How can a nanobody grip a surface where greasy side chains lie among charged ones, and where polar groups already have water for a partner? That is the problem posed by this patch of helices, strands and loops on a polymerase beta nucleotidyltransferase domain-containing protein from the Cyanobacteriota/Melainabacteria group. Every structure here is predicted, and every verdict on binding is computed from those models, not measured.

The target sequence: MKEKIQEIIKEFKNKIVPLYKTQLTNIILFGSQARGDAEDGSDIDIIIILKGKINPAEEINKCSDIISELSLKFDTVISCIFAQEDKFVNKKTPLFLNIKKEGIVL

The starting nanobody: QVQLQESGGGLVQAGGSLRLSCAASGSTYVNSKYTWYRQAPGKQREWVATMKLFFPKEYASSVEGRFTLSRDNAKNTVYLQMNSLKPEDTAVYYCNLRTNDVDYWGQGTQVTVSS

Here is the predicted structure of the unmutated complex.
Amino acid sequence: MKEKIQEIIKEFKNKIVPLYKTQLTNIILFGSQARGDAEDGSDIDIIIILKGKINPAEEINKCSDIISELSLKFDTVISCIFAQEDKFVNKKTPLFLNIKKEGIVL
Amino acid sequence: QVQLQESGGGLVQAGGSLRLSCAASGSTYVNSKYTWYRQAPGKQREWVATMKLFFPKEYASSVEGRFTLSRDNAKNTVYLQMNSLKPEDTAVYYCNLRTNDVDYWGQGTQVTVSS
Repeated sequence: MKEKIQEIIKEFKNKIVPLYKTQLTNIILFGSQARGDAEDGSDIDIIIILKGKINPAEEINKCSDIISELSLKFDTVISCIFAQEDKFVNKKTPLFLNIKKEGIVL
Repeated sequence: QVQLQESGGGLVQAGGSLRLSCAASGSTYVNSKYTWYRQAPGKQREWVATMKLFFPKEYASSVEGRFTLSRDNAKNTVYLQMNSLKPEDTAVYYCNLRTNDVDYWGQGTQVTVSS
């Protein structure tokens, strides 16, 4: 994983962890950055796993300023999605299965 | 490439507590599995406890109720909290990490429980 990507992830975690505190279960990197086949300019794909019932659209809105700030600062697209822990663990969607197979715990 | 460092071992009286740490370098995958083993002198290595993300933690019957696994993702560290220690818990404790079909081992940490 490139040094630039590691720096972006570090700053992302520093802003997300305090925002969600104990509701935050995991932050997981997936996609090409996690597989190790990312090219220059590839997106950073992140899923945030939260305890309890959530509305993903509301969580995206809550994080939009953080995502925009970091994306502009590093000239890199950060793609962030959210899932309830129980749904991530129990549902067998292709996306969740791929994240479980290839994802990196941040 | 992952390096593991165990720590937290020592000498403790029966009934006491210790917390072992297993700190991992590098990236940890969602499909990674942490396992604690122990080996007393002259005995075979014994499974103690296993942690895999999103699965129930598992414990050997000899330690269940007394030992507890936990994880600090920020420190990339797994802990084994050992309470109500007995002389028969005396052993070298080893941390194993299995990730992407590769096993990584620490060098072990000595736990000695005096009666």

Numbering runs sequentially along each chain, not by an antibody scheme. All mutations are in the nanobody, and each variant is compared with its parent, the best design so far.

What happens with valine in place of Thr28 and arginine in place of Asn100? The pair is expected to help, and this variant becomes the parent. In CDR1, position 28 keeps its backbone hydrogen bond to the backbone of target Val105, which needs no threonine hydroxyl. In CDR3, Asn100 has no lasting contact, whereas arginine just reaches target Ala34 and Glu102. Attraction to the glutamate may contribute, as may valine's taste for an extended backbone, but neither mutation is tested alone.

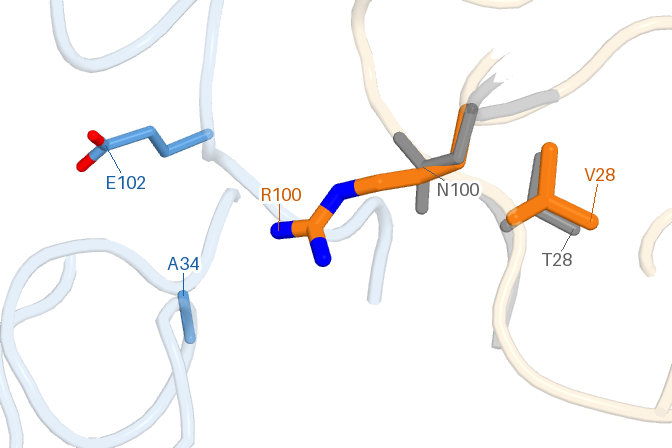
Valine in place of Thr28 and arginine in place of Asn100 with target Ala34 and Glu102, showing old side chains gray, new ones orange and target residues blue. The close-ups each come from a single predicted structure, whose polar contacts are dashed; the text counts only contacts that most of the models share.

How about leucine in place of Tyr29 and glycine in place of Leu53? These mutations are expected to hurt, so the parent stays. Tyr29 rests on target Ile104, while leucine only grazes the stretch from Glu102 to Val105. In CDR2, glycine gives up light contact with target Asn26 and Val105. Binder Val30 also loses target Lys100, and new contacts from framework Asn73 to target Thr25 and Asn26 apparently do not repay the lost packing.

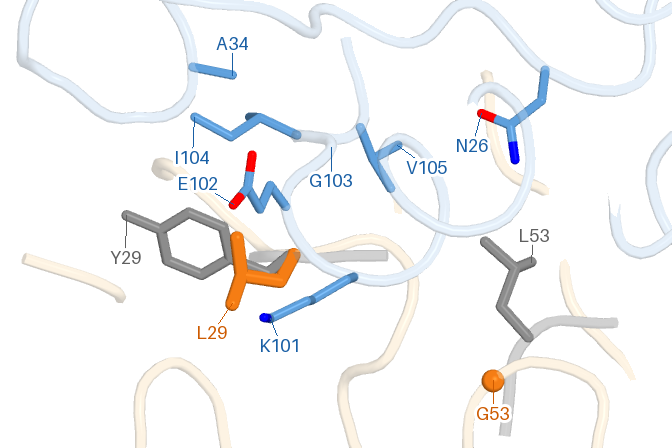
Leucine in place of Tyr29 and glycine in place of Leu53, with target Asn26, Ile104 and Val105.

What follows from arginine in place of Tyr29 and aspartate in place of Phe54? This is expected to hurt badly. The parent sets Tyr29 against target Ile104 and CDR2's Phe54 against target Phe88 and Val89, but the variant cannot be placed reliably. Both mutations put a charge where a ring meets hydrophobic surface, and stripping water from those charges would probably be costly.

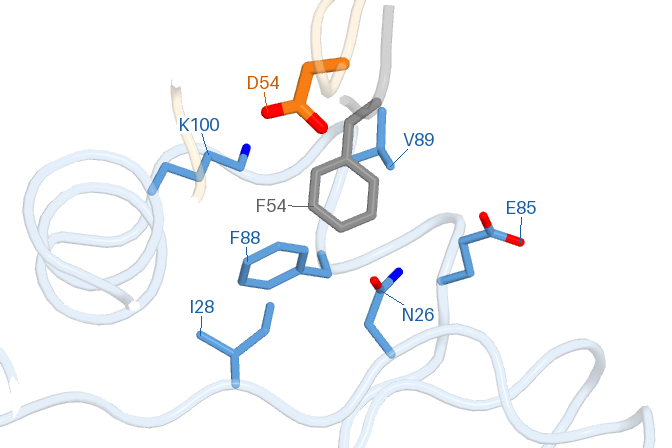
Aspartate in place of Phe54, laid onto the parent's pose beside target Glu85, Phe88 and Val89.

Does methionine in place of Tyr34, with isoleucine in place of Lys52, help or hurt? It is expected to hurt greatly, leaving no trustworthy model of the complex. Neither original residue, in CDR1 and CDR2 respectively, holds a contact with the target, so contacts do not explain the result.

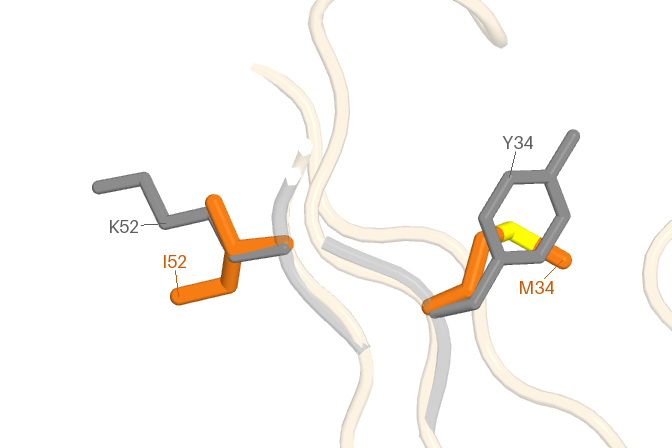
Methionine in place of Tyr34 and isoleucine in place of Lys52, laid onto the parent's pose with no target residue nearby.

What of leucine in place of Val30 and aspartate in place of Asn31? Severe harm is expected, and no clear binding arrangement emerges. The parent's Val30 nestles against target Ile28, Lys100 and Gly103, hydrogen bonding to the glycine backbone to backbone, while Asn31 brushes target Lys100. Leucine may be too long for this spot, though the new charge could also be responsible.

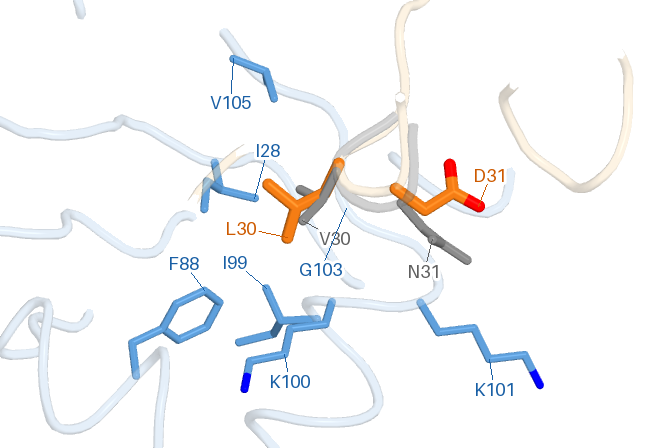
Leucine in place of Val30 and aspartate in place of Asn31, with target Ile28, Lys100 and Gly103.

And leucine in place of Val30 with glutamine in place of Asn31? This too is expected to hurt severely, again with no dependable placement. Glutamine is neutral, so negative charge at 31 cannot explain both results. Suspicion falls on the shared leucine, although both variants also remove Asn31.

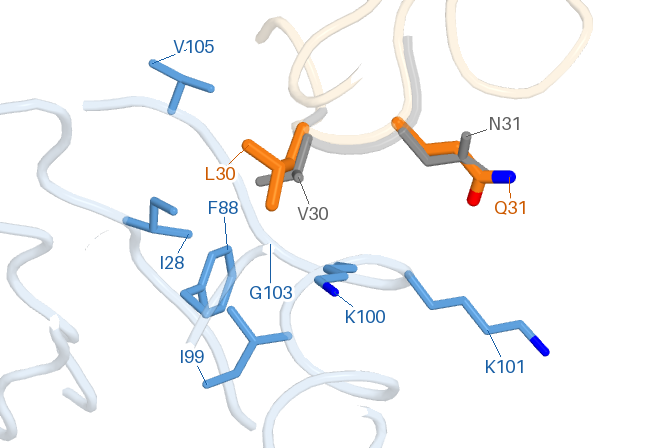
Leucine in place of Val30 and glutamine in place of Asn31, with target Ile28, Lys100 and Lys101.

How does the nanobody fare with phenylalanine in place of Tyr29 and glycine in place of Val30? The combination is expected to hurt a great deal, and its position on the target becomes uncertain. Phenylalanine retains a ring that could cover target Ile104. Glycine is the likelier culprit, since it removes the side chain lying against target Ile28 and Lys100 and loosens a hydrogen-bonded stretch of backbone.

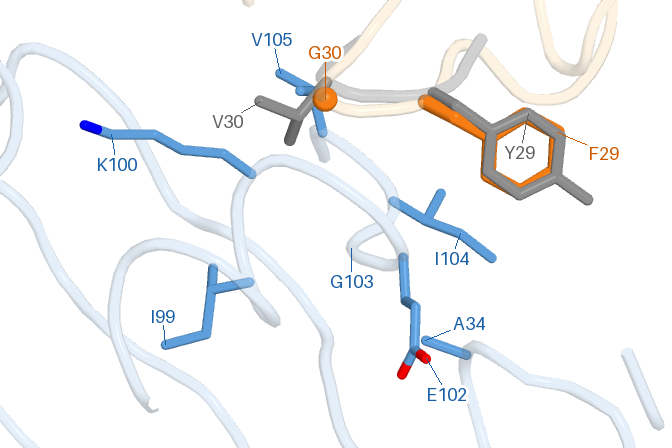
Phenylalanine in place of Tyr29 and glycine in place of Val30, with target Lys100, Gly103 and Ile104.

What comes of leucine in place of both Asn31 and Phe54? The expected harm is large, and no convincing complex is modelled. Hydrophobicity alone may be insufficient at 54, because leucine lacks the flat ring that meets target Phe88 and Val89. Alternatively, a greasy residue at 31 may sit poorly beside target Lys100.

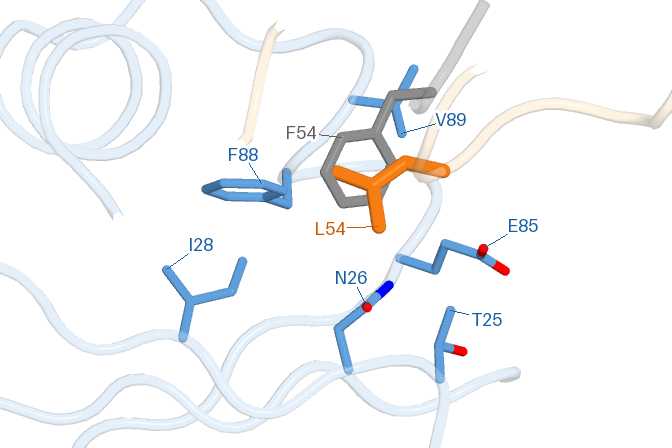
Leucine in place of Phe54, with target Ile28, Phe88 and Val89.

What is the effect of tyrosine in place of Ser27 and lysine in place of Phe55? Together they are expected to help, and both pass into the new parent. Ser27 in CDR1 contacts only target Ile104, while tyrosine also reaches Met1, Gln6 and Leu106. Covering more of this largely nonpolar patch plausibly explains the gain. Position 55 in CDR2 makes no lasting contact either way, though an indirect contribution is possible.

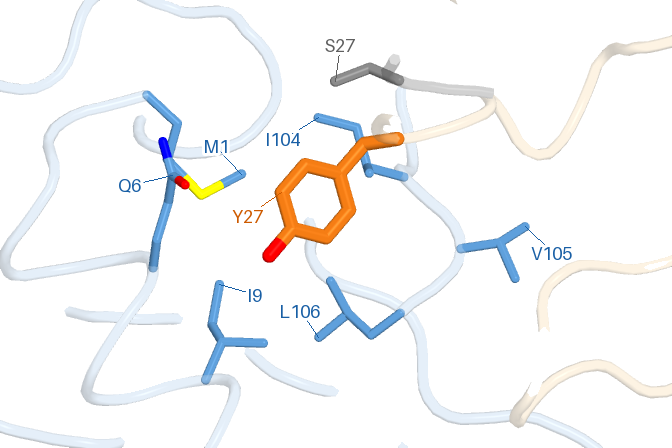
Tyrosine in place of Ser27, with target Met1, Gln6, Ile104 and Leu106.

How do tyrosine in place of Phe54 and glycine in place of Asp101 perform? They are expected to hurt and are not kept. Tyrosine stays against target Phe88 and Val89, adds Glu85 and hydrogen bonds to Asn26, but loses Ile28. Position 101 in CDR3 has no regular target partner before or after. Glycine might loosen that loop, but the contacts do not settle which mutation is at fault.

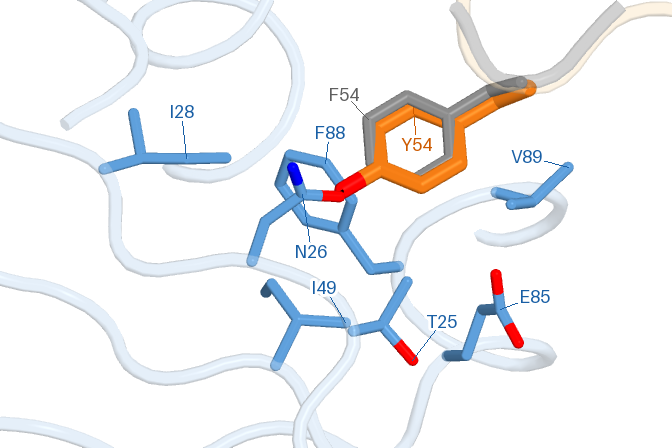
Tyrosine in place of Phe54, with target Asn26, Glu85, Phe88 and Val89.

What about serine in place of Tyr27 and glycine in place of Lys55? This pair is expected to hurt. Serine retreats to target Ile104 alone, abandoning Met1, Gln6 and Leu106, while position 55 remains unengaged. That strengthens the case for a ring at 27, although position 55 again changes alongside it.

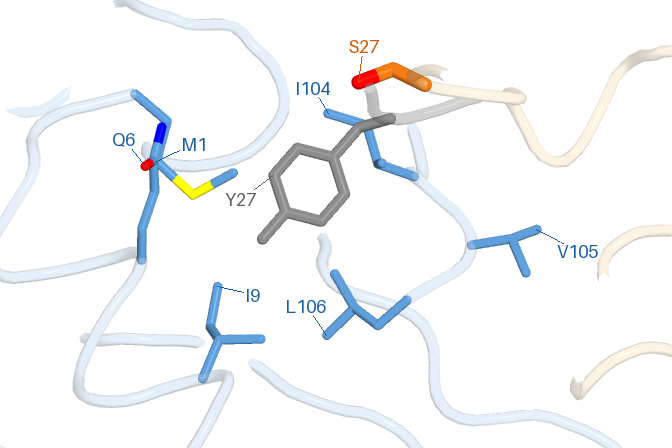
Serine in place of Tyr27, with target Met1, Gln6, Ile104 and Leu106.

Where does tyrosine in place of Phe54 lead when paired with glutamine in place of Thr99? The mutations are expected to help, making this variant the parent. Tyrosine preserves packing against target Phe88 and Val89 and trades packing against Asn26 and Ile28 for a hydrogen bond to Asn26. Elsewhere, binder Asn73 gains target Asn26, and Tyr27 loses target Leu106. Position 99 in CDR3 holds no contact in either form. Tyrosine seems suited to a greasy patch with a polar rim, yet its opposite outcome alongside Gly101 shows that the accompanying mutation matters.

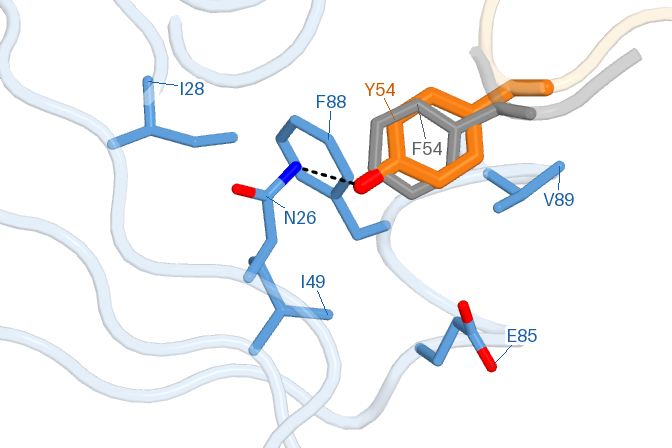
Tyrosine in place of Phe54, with target Asn26, Ile28, Phe88 and Val89.

What results from alanine in place of Ser32 and asparagine in place of Asp103? These are expected to hurt. Neither position, in CDR1 and CDR3 respectively, engages the target before or after. Binder Asn31 switches from packing against target Lys101 to hydrogen bonding with its backbone, which does not obviously account for the loss.

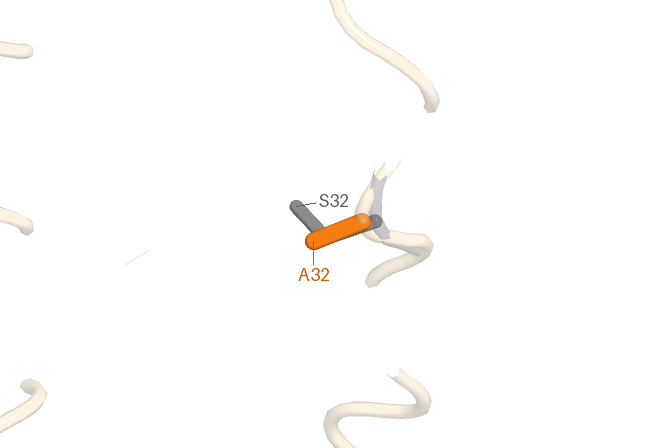
Alanine in place of Ser32, with no target residue close enough to draw.

On the present parent, what do methionine in place of Tyr34 and isoleucine in place of Lys52 do? Again they are expected to hurt, though less sharply. Both positions lack lasting contacts, and binder Asn31 even gains a hydrogen bond to the backbone of target Lys101. Perhaps the original residues support the shapes of the binding loops.

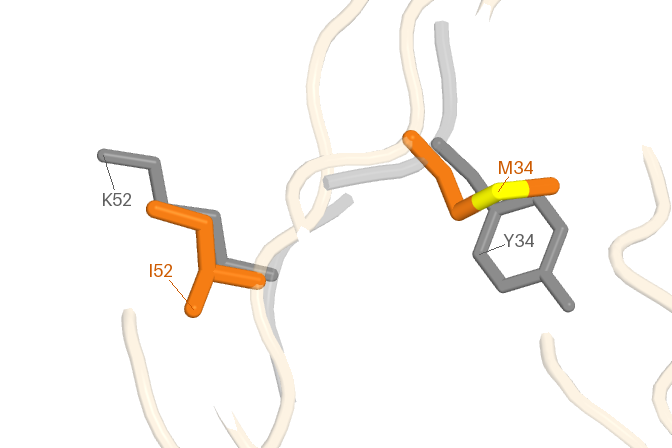
Methionine in place of Tyr34 and isoleucine in place of Lys52, with no target residue nearby.

How does glutamate in place of both Lys33 and Arg98 compare? It is expected to make little difference, and the parent is retained. These CDR1 and CDR3 positions have no consistent target partner with either charge, which may be why the double reversal is tolerated.

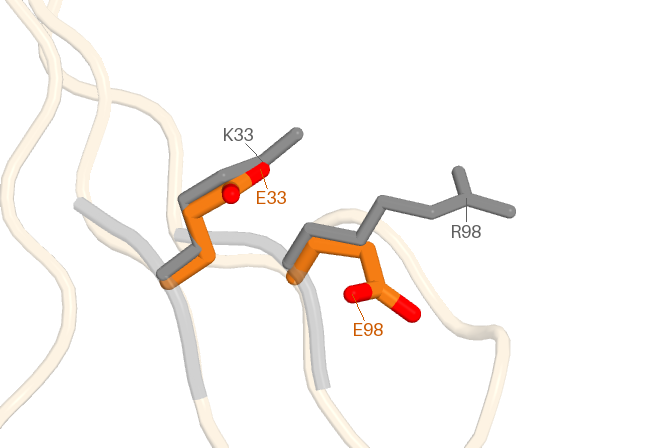
Glutamate in place of Lys33 and Arg98, with no target residue in range.

What happens with arginine in place of Tyr27 and leucine in place of Val30? The two are expected to hurt heavily. Arginine still meets target Met1 and Ile104, but brings charge to nonpolar partners. Leucine keeps the backbone bond to target Gly103 and contact with Ile28 and Lys100, while its other packing shifts from Gly103 to Phe88 and Val105. Binder Asn31 loses target Lys101. The extra bulk may displace the loop, an idea that fits every Leu30 variant, although none isolates it.

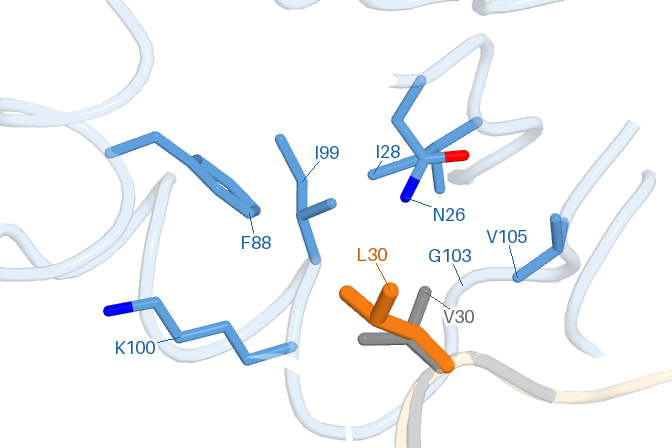
Leucine in place of Val30, with target Ile28, Phe88, Lys100, Gly103 and Val105.

What of tryptophan in place of Tyr27 and glutamine in place of Arg100? This combination is expected to hurt, so the parent stands. Tryptophan adds target Gln6 and Leu106 to Met1 and Ile104, while glutamine loses arginine's faint contact with target Glu102. Either the bigger ring fits less well despite its reach, or losing the positive charge outweighs any benefit.

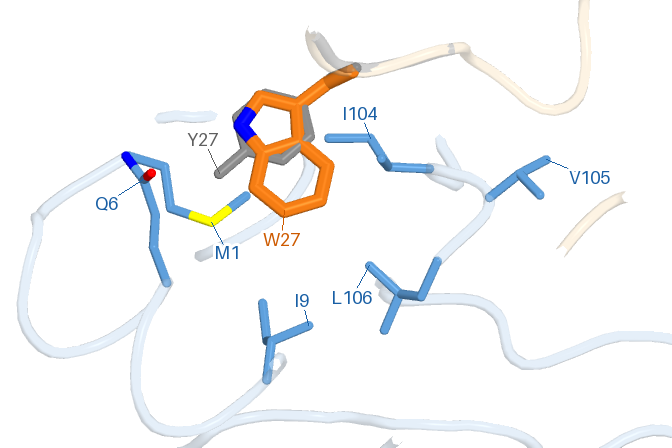
Tryptophan in place of Tyr27, with target Met1, Gln6, Ile104 and Leu106.

The best design overall carries Tyr27, Val28, Tyr54, Lys55, Gln99 and Arg100. Its predicted binding is far better than that of the starting nanobody, with moderate confidence in the modelled interface.

Its sequence: QVQLQESGGGLVQAGGSLRLSCAASGYVYVNSKYTWYRQAPGKQREWVATMKLYKPKEYASSVEGRFTLSRDNAKNTVYLQMNSLKPEDTAVYYCNLRQRDVDYWGQGTQVTVSS

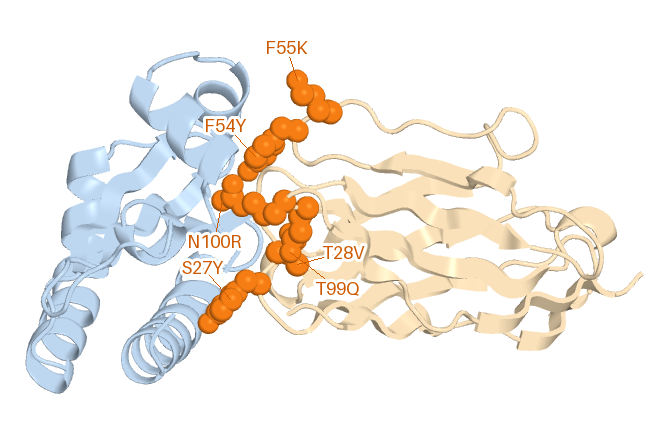
The whole final complex, with the target pale blue, the nanobody pale orange and side chains that differ from the start as orange spheres.

The predictions favor a binder whose CDR1 runs along target residues 103 to 105, with backbone hydrogen bonds from binder Val28 to target Val105 and from binder Val30 to target Gly103. They favor tyrosines at 27 and 29 over target Ile104, the former also reaching Met1, a compact valine at 30, and asparagine at 31 beside target Lys101. Position 54 appears to need an aromatic ring against target Phe88 and Val89, with tyrosine adding a hydrogen bond to Asn26. Framework Asn73 and Ala74 extend the interface through hydrogen bonds to target Thr25 and Lys13 respectively, and arginine at 100 may add a weak attraction to target Glu102.

Because mutations come in pairs, each preference is an inference. The predictions argue against leucine or glycine at 30, against charged or non-aromatic replacements at 27, 29 and 54, and against assuming that binder residues such as Tyr34 and Lys52 are free to change merely because they lie off the interface.